Biochemist: An arginine on one of the target's helices stands out at this site, facing both CDR1 and CDR3 of a nanobody. The target is phosphoglycerate mutase from Phyllobacteriaceae.

Target sequence: MRHAEALTESPTGDDFGRPLSPRGQEGATRIGNAMARFGWLPQRVLVSSAARTRQTWDLLKPAIESPELDCSIEERLYSATAGRVLDMIRESADAVNAVAIIGHNPSMHELALRLASESSDPAAFNLLRQKFPPAGIVRLEFEGSWQTLNPFEARLTHFLRPQDIAE

Starting nanobody: DVQLVESGGGLVQPGGSLRLSCAASESVANDDFSAWYRQGPGEQRELVAVIVRRGFIGYADSVKGRFTISRDNAKNMVYLLMSNLRPEDTAVYYCNRDMNAPWGQGTQVTVSS

Structure prediction before any mutation:
């Protein structure tokens, strides 16, 4: 998932501290509610340490939080390459069935495009080839252990944006 | 360790054309992803054009019909042909072919009269 819409400026005058806009806050909440409706309940959640990614998570969490959910704030995600993000996913224990990443472009967009197999949903893939907007979420599924996840091995099942979700 | 070098940027008038080039320091054995990104002043780096495995091509809506991504496998080159350039296309342009490679310096494109 890419963080929701952020303000162009921050109270601290830096990129790291840029908070969500009011529209971004609404978008994050709508995505969280959609995840709950579809039963997308991650057991491991990795969140970048930036203000906008943490605030996105704080607005998602109420809808999908469970006793099994483990969330970590990861400084590594703030400037991560797509390859770094994939390696972080591969660190997941085999008992974990679902991982969510809340991070930044370009790495979120790039990794989603690289992981998507030929068996991916054509409509979702066609949208993803064009953009990965703020609060955009993709769902990918694969079979096997986390350590063996490679490019082109996951099926892209869904691409959702806040505007795709009925209130 | 693959190194990517962007070139071909410059100052151009509105309506002009440029061709950006991306050279790799060595052969990329599994080159299933080639993309151009751009970053304007105070903006985040965003996808402009992509070639994904088996020749699937994507463009950002803002450049569709004006920009063309292509590959020359014999020369190990990726190109971005930019036509009908506008002031809003002003940015640093970055190539990406290896998900583990750090971002290069990019190439500056400036569109102004």
């Amino acid at each position: 998932m890419r963080h929701a819409e952020a303000l162009t400026e921050s109270p601290t005058g830096d990129d790291f501290g840029r908070p969500l806009s009011p529209r971004g806050q609404e978008g994050a909440t709508r995505i969280g509610n959609a995840m709950a409706r579809f039963g997308w309940l991650p057991q491991r959640v990795l969140v970048s340490s930036a203000a906008r990614t943490r605030q996105t998570w704080d607005l998602l969490k109420p809808a999908i939080e469970s006793p099994e959910l483990d969330c970590s704030i990861e400084e590594r995600l703030y400037s991560a390459t797509a390859g770094r993000v994939l390696d972080m996913i591969r660190e997941s224990a085999d008992a974990v069935n679902a991982v969510a990443i809340i991070g930044h472009n370009p790495s979120m967009h790039e990794l989603a495009l690289r992981l998507a197999s030929e068996s991916s949903d054509p409509a979702a893939f066609n949208l993803l080839r064009q953009k990965f907007p703020p609060a955009g979420i993709v769902r990918l599924e694969f079979e096997g252990s986390w350590q063996t996840l490679n490019p082109f091995e996951a099926r892209l099942t869904h691409f959702l944006r806040p505007q795709d979700i009925a209130e | 360790d693959v190194q990517l070098v962007e070139s071909g940027g410059g100052l151009v008038q509105p309506g002009g054309s440029l061709r950006l080039s991306c050279a790799a320091s060595e052969s990329v054995a599994n080159d299933d992803f080639s993309a151009w990104y751009r970053q304007g002043p105070g903006e985040q780096r965003e996808l402009v054009a992509v070639i994904v495995r088996r020749g699937f091509i994507g463009y950002a809506d803002s450049v569709k019909g004006r920009f063309t991504i292509s590959r020359d496998n014999a020369k190990n080159m990726v190109y971005l042909l930019m036509s009908n350039l506008r002031p809003e296309d002003t940015a640093v342009y970055y190539c990406n072919r290896d998900m583990n490679a750090p971002w290069g310096q990019g190439t500056q494109v400036t569109v102004s009269s």

How do they meet?

Structural biologist: Every structure and outcome here is a computed prediction, untested at the bench. Numbering runs sequentially along each chain, with no antibody scheme. That arginine is the target's Arg114, contacted by binder Phe33, Arg97 and Met99. CDR2 lies by the target's Glu118, Phe125 and Arg129, while the framework reaches its Arg2, Pro106 and His109. Each mutant is compared with the parent, the best design so far.

Biochemist: What does R53I+N96D do to the binder?

Structural biologist: It comes out far behind in the prediction. In the parent, CDR2's Arg53 rests against the target's Phe152, and CDR3's Asn96 hydrogen-bonds to its Glu110. The mutant has no reliable placement. An aspartate might repel Glu110, but either mutation could be responsible.

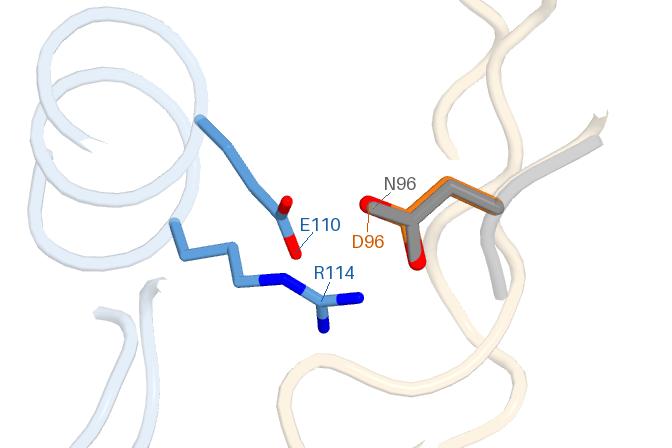
N96D overlaid on the parent's pose, with the old side chain gray, the new one orange, and target Glu110 and Arg114 blue. These views use one predicted model apiece and draw its polar contacts as dashes; the description keeps to bonds found in a majority of the models.

Biochemist: And G58N, in CDR2?

Structural biologist: The prediction puts it far behind. Binder Gly58 only grazes the target's Arg129, yet with asparagine there the model cannot dock the nanobody confidently. Perhaps a side chain has no room, or the backbone needs glycine's flexibility.

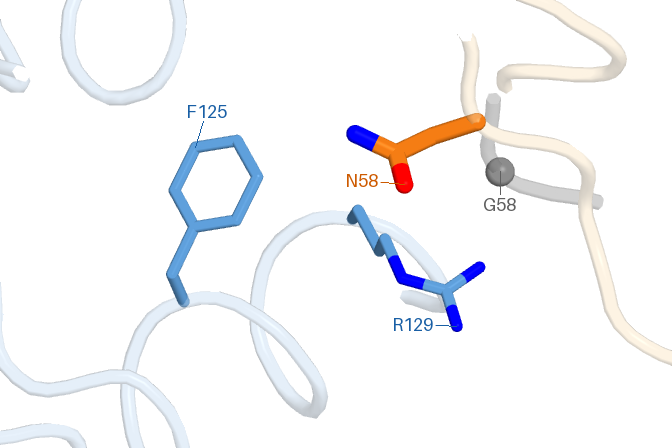
G58N near target Phe125 and Arg129.

Biochemist: What about N96F?

Structural biologist: It also comes out far behind, with no dependable pose. The amide that bonded to the target's Glu110 becomes a bulky, nonpolar ring, probably a poor neighbour for the charges of Glu110 and Arg114.

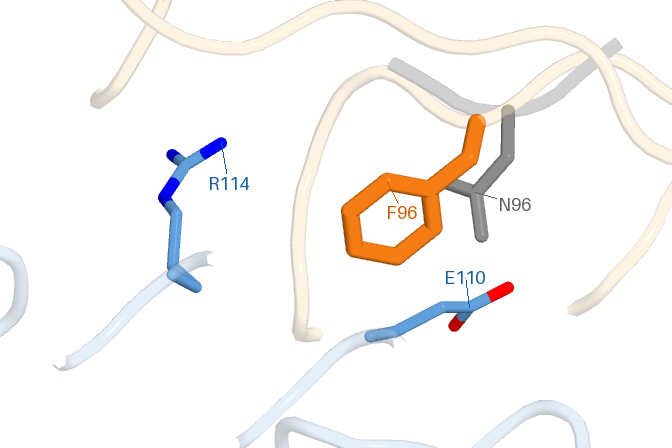
N96F overlaid on the parent's pose, beside target Glu110 and Arg114.

Biochemist: How does N96E fare?

Structural biologist: Behind the parent in the prediction. The nanobody adopts a different pose, and binder Glu96 forms a salt bridge with the target's Arg114 in place of the hydrogen bond to Glu110. I infer that the two acids avoid each other, and that the new ion pair does not make up for the rearrangement.

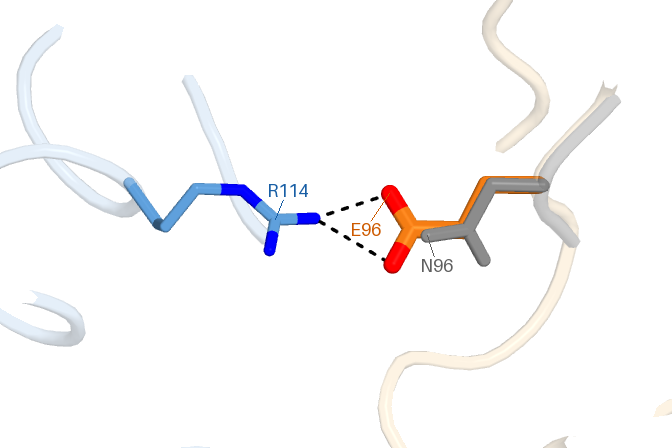
N96E with target Arg114, the old binder overlaid on the new pose.

Biochemist: Suppose we take Y59L+N96F.

Structural biologist: That pair lands far behind in the prediction. CDR2's Tyr59 only skims the target's Arg129 and Gln130 in the parent, and the mutant finds no convincing pose. N96F has that effect alone, so we learn little about leucine at 59.

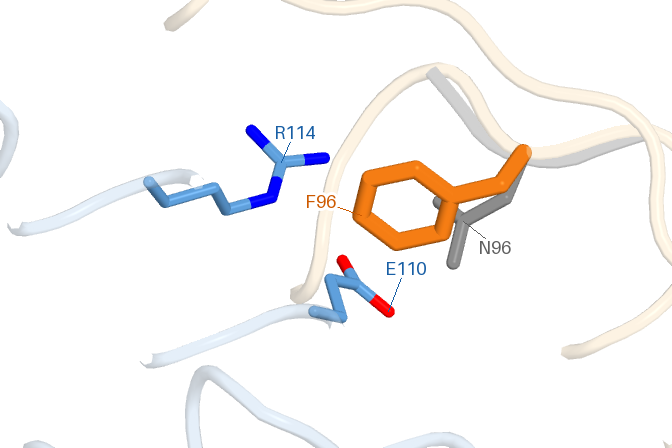
N96F from this double mutant, overlaid on the parent's pose near target Glu110 and Arg114.

Biochemist: What happens with R54K+G55D?

Structural biologist: It comes out ahead in the prediction and becomes the parent. Binder Arg54 had packed against the target's Glu118 and formed a salt bridge with it. Neither Lys54 nor Asp55 keeps a persistent target contact, nor did Gly55, but neighbouring Arg53 now lies against Glu118. The CDR2 loop may settle more comfortably this way, though I cannot divide the credit between the mutations.

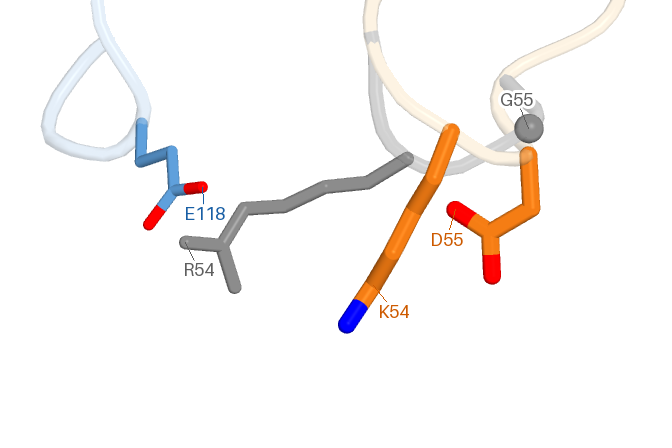
R54K+G55D with target Glu118.

Biochemist: And A29P on that parent?

Structural biologist: The two come out about level, so the parent stays. Neither alanine nor proline at this CDR1 position has a lasting contact with the target, and the loop seems to tolerate proline's restricted backbone.

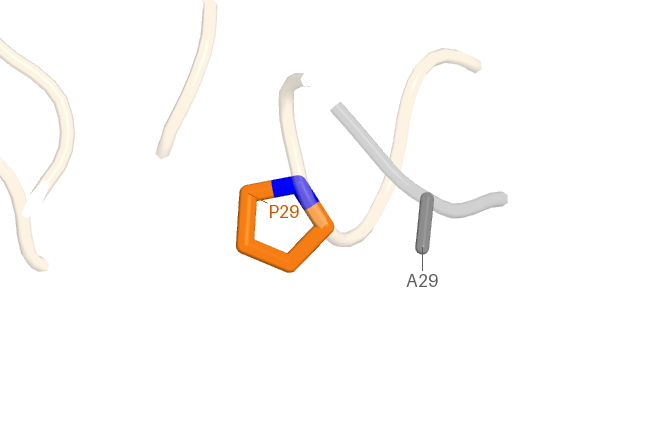
A29P, with no target residue near enough to draw.

Biochemist: Staying in CDR1, F33D?

Structural biologist: Far behind in the prediction. The binder's Phe33 ring lies across the target's Glu110, Leu113 and Arg114. In an altered pose, Asp33 instead packs and forms a salt bridge with Arg114, and hydrogen-bonds to the target's Gly83 backbone. Those polar links apparently cannot replace a broad face covering the helix.

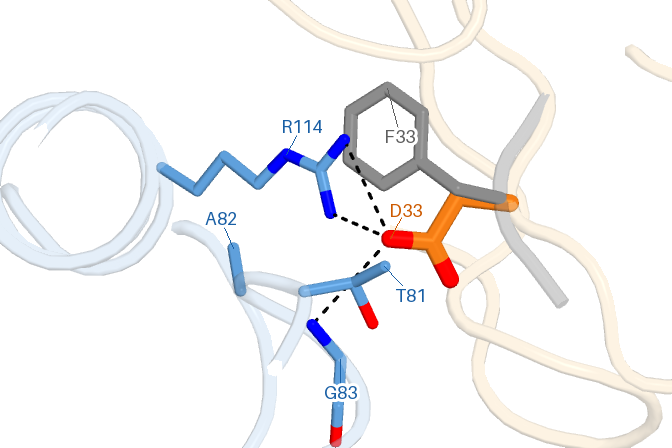
F33D with target Thr81, Ala82, Gly83 and Arg114, the old binder overlaid on the new pose.

Biochemist: Where does G58I+N96Q land?

Structural biologist: The prediction leaves it far behind, without a trustworthy pose. In this parent, binder Gly58 brushes the target's Arg129, and Asn96 hydrogen-bonds to both Glu110 and Arg114. Given G58N, I suspect the side chain added at 58, but this pair alone cannot settle it.

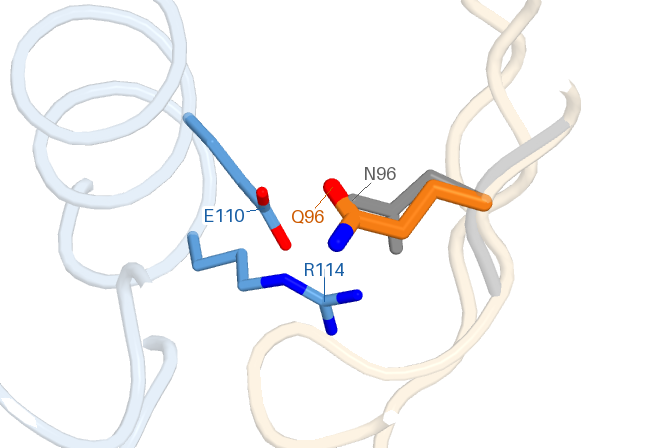
N96Q from this double mutant, overlaid on the parent's pose by target Glu110 and Arg114.

Biochemist: What does M99Q do in CDR3?

Structural biologist: It comes out far behind. Binder Met99 nestles among the target's Ala82, Gly83, Leu86, Arg114 and Pro151. Glutamine keeps the backbone-to-backbone hydrogen bond with Gly83, but packs only against Gly83 and Arg114. Elsewhere, binder Val52 loses the target's Phe125. The largely nonpolar pocket seems to prefer methionine's greasy chain to an amide of similar length.

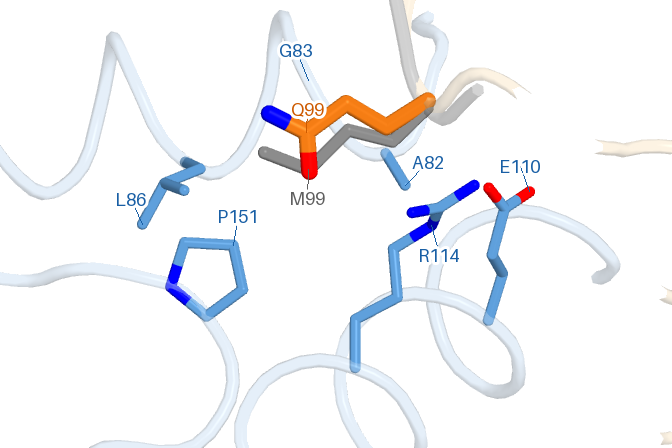
M99Q among target Ala82, Gly83, Leu86, Glu110, Arg114 and Pro151.

Biochemist: How about F56I, in CDR2?

Structural biologist: This mutant comes out ahead in the prediction and is carried forward. Binder Phe56 lay against the target's Phe125, whereas Ile56 leans on its Arg129. Binder Gln44 also gains a hydrogen bond to the target's His3, and Arg53 picks up packing against its Ser117. A smaller hydrophobic side chain may let the nanobody seat itself better.

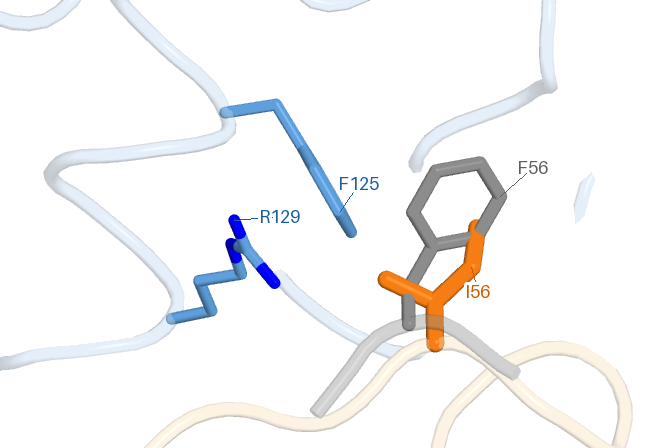
F56I with target Phe125 and Arg129.

Biochemist: And R97K?

Structural biologist: Roughly even in the prediction, and it is not kept. CDR3's Arg97 uses its backbone to hydrogen-bond to the target's Arg114, while Lys97 makes only glancing contact. That bond appears to be dispensable.

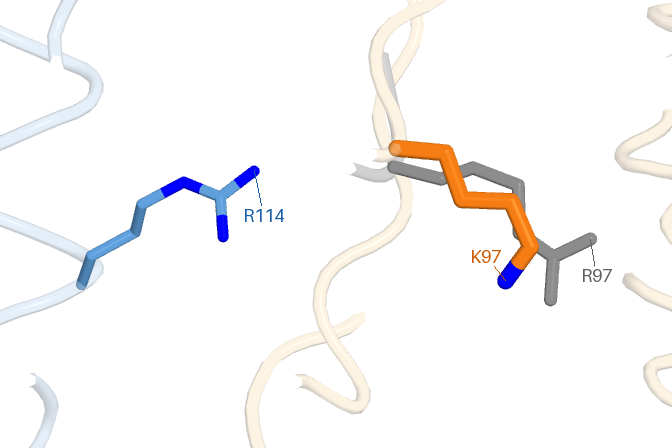
R97K beside target Arg114.

Biochemist: What about A29P, now with Ile56 in place?

Structural biologist: Again it comes out level, and the parent stands. Position 29 still has no stable target contact. Binder Lys64 gains a hydrogen bond and packing with the target's Gln130, while Arg53 stops packing against Ser117, to no net benefit.

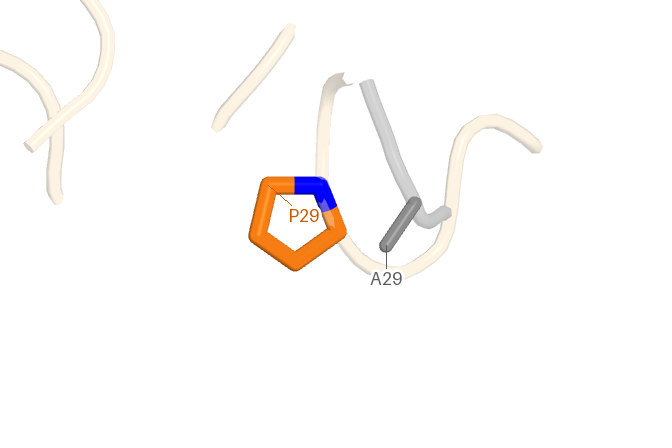
A29P, with no target residue close enough to show.

Biochemist: How does R53K+A101S compare?

Structural biologist: It falls behind in the prediction. Binder Arg53 hydrogen-bonds to the backbone of the target's Ala116 and Ser117, and packs against Ser117, Glu118, Phe125 and Phe152. Lysine retains only Phe152. CDR3's position 101 just grazes the target's Thr81 either way, and binder Gln44 loses its hydrogen bond to Arg2. Losing arginine's flat guanidinium, with its multiple donors, is the likelier cause, though the mutations are not separated.

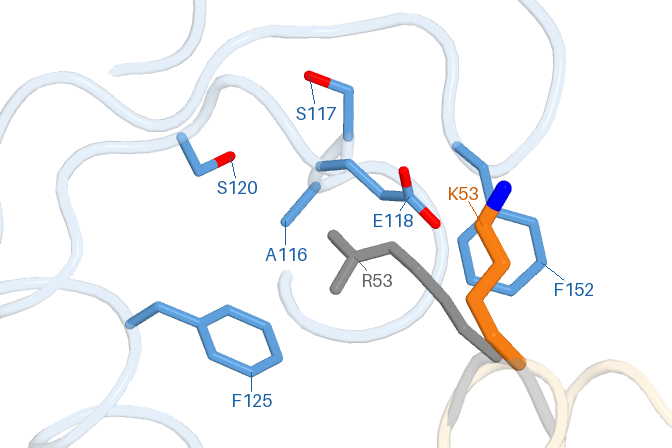
R53K among target Ala116, Ser117, Glu118, Ser120, Phe125 and Phe152.

Biochemist: What of R97Q?

Structural biologist: The prediction has it neither ahead nor behind, so Arg97 stays. Like lysine, glutamine trades the backbone hydrogen bond to the target's Arg114 for a light touch. Evidently this position can do without its positive charge too.

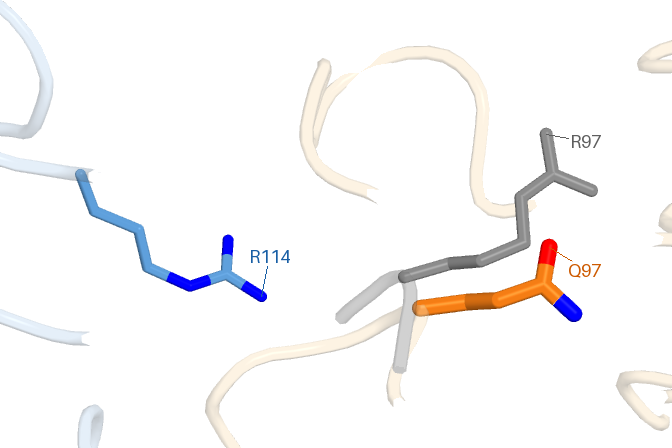
R97Q beside target Arg114.

Biochemist: And N96Q by itself?

Structural biologist: It comes out ahead in the prediction and becomes the parent. Binder Asn96 hydrogen-bonded to the target's Glu110 and Arg114, yet Gln96 only brushes them. The Gln44 bond to the target's Arg2 and the Arg53 packing against Ser117 also go, so the contacts do not explain the gain. The result does point toward G58I as the trouble in the earlier pair, although that parent still had Phe56.

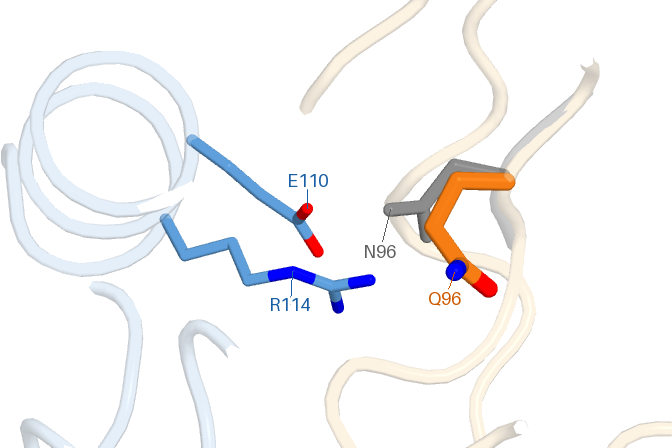
N96Q with target Glu110 and Arg114.

Biochemist: What does F33S give?

Structural biologist: A mutant far behind in the prediction, which the model cannot place with confidence. Serine removes the ring that covered the target's Glu110, Leu113 and Arg114. Together with F33D, this suggests that a small polar residue cannot do the job.

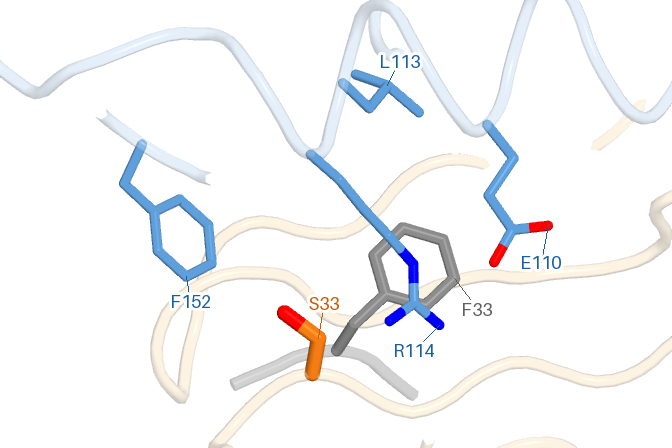
F33S with target Glu110, Leu113, Arg114 and Phe152.

Biochemist: Which design is best overall?

Structural biologist: The one carrying R54K+G55D+F56I+N96Q. It comes out far ahead of the start in the prediction, with a confidently modelled interface.

Its sequence: DVQLVESGGGLVQPGGSLRLSCAASESVANDDFSAWYRQGPGEQRELVAVIVRKDIIGYADSVKGRFTISRDNAKNMVYLLMSNLRPEDTAVYYCQRDMNAPWGQGTQVTVSS

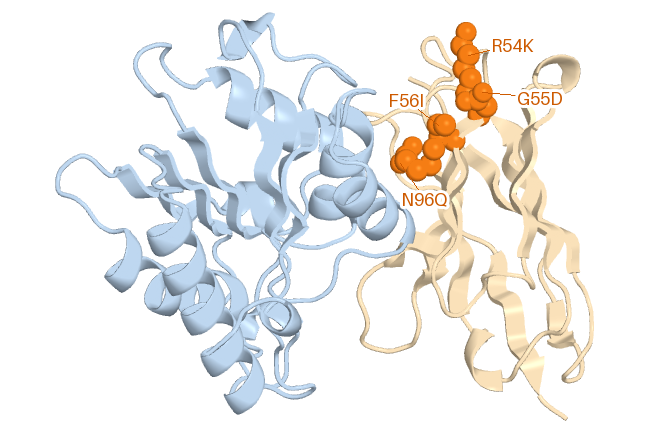
The final complex, target pale blue and binder pale orange, with side chains that differ from the start as orange spheres.

Biochemist: So what does this target want from a binder?

Structural biologist: The predictions favor hydrophobic anchors on either side of its Arg114: binder Phe33 over Glu110 and Leu113, and Met99 in the pocket lined by Ala82, Leu86 and Pro151. In CDR2 they favor glycine at 58, isoleucine at 56, which rests on the target's Phe125 in the final model, and probably arginine at 53, reaching its Ala116 backbone, Glu118 and Phe152. Lys54 and Asp55 are supported only as a pair. Position 96 does best with a neutral amide, preferably glutamine, while 29 and 97 tolerate the substitutions tried.

The framework contributes too, though these positions go unvaried: binder Tyr37, Arg45 and Trp103 meet the target's Pro106, Leu47 meets His109, and Glu46 pairs with Arg2.

The predictions argue against polar replacements for either anchor, a side chain at 58, and an acid or aromatic ring at 96. They also caution against chasing salt bridges to Arg114, since both mutants that gain one change pose and come out behind.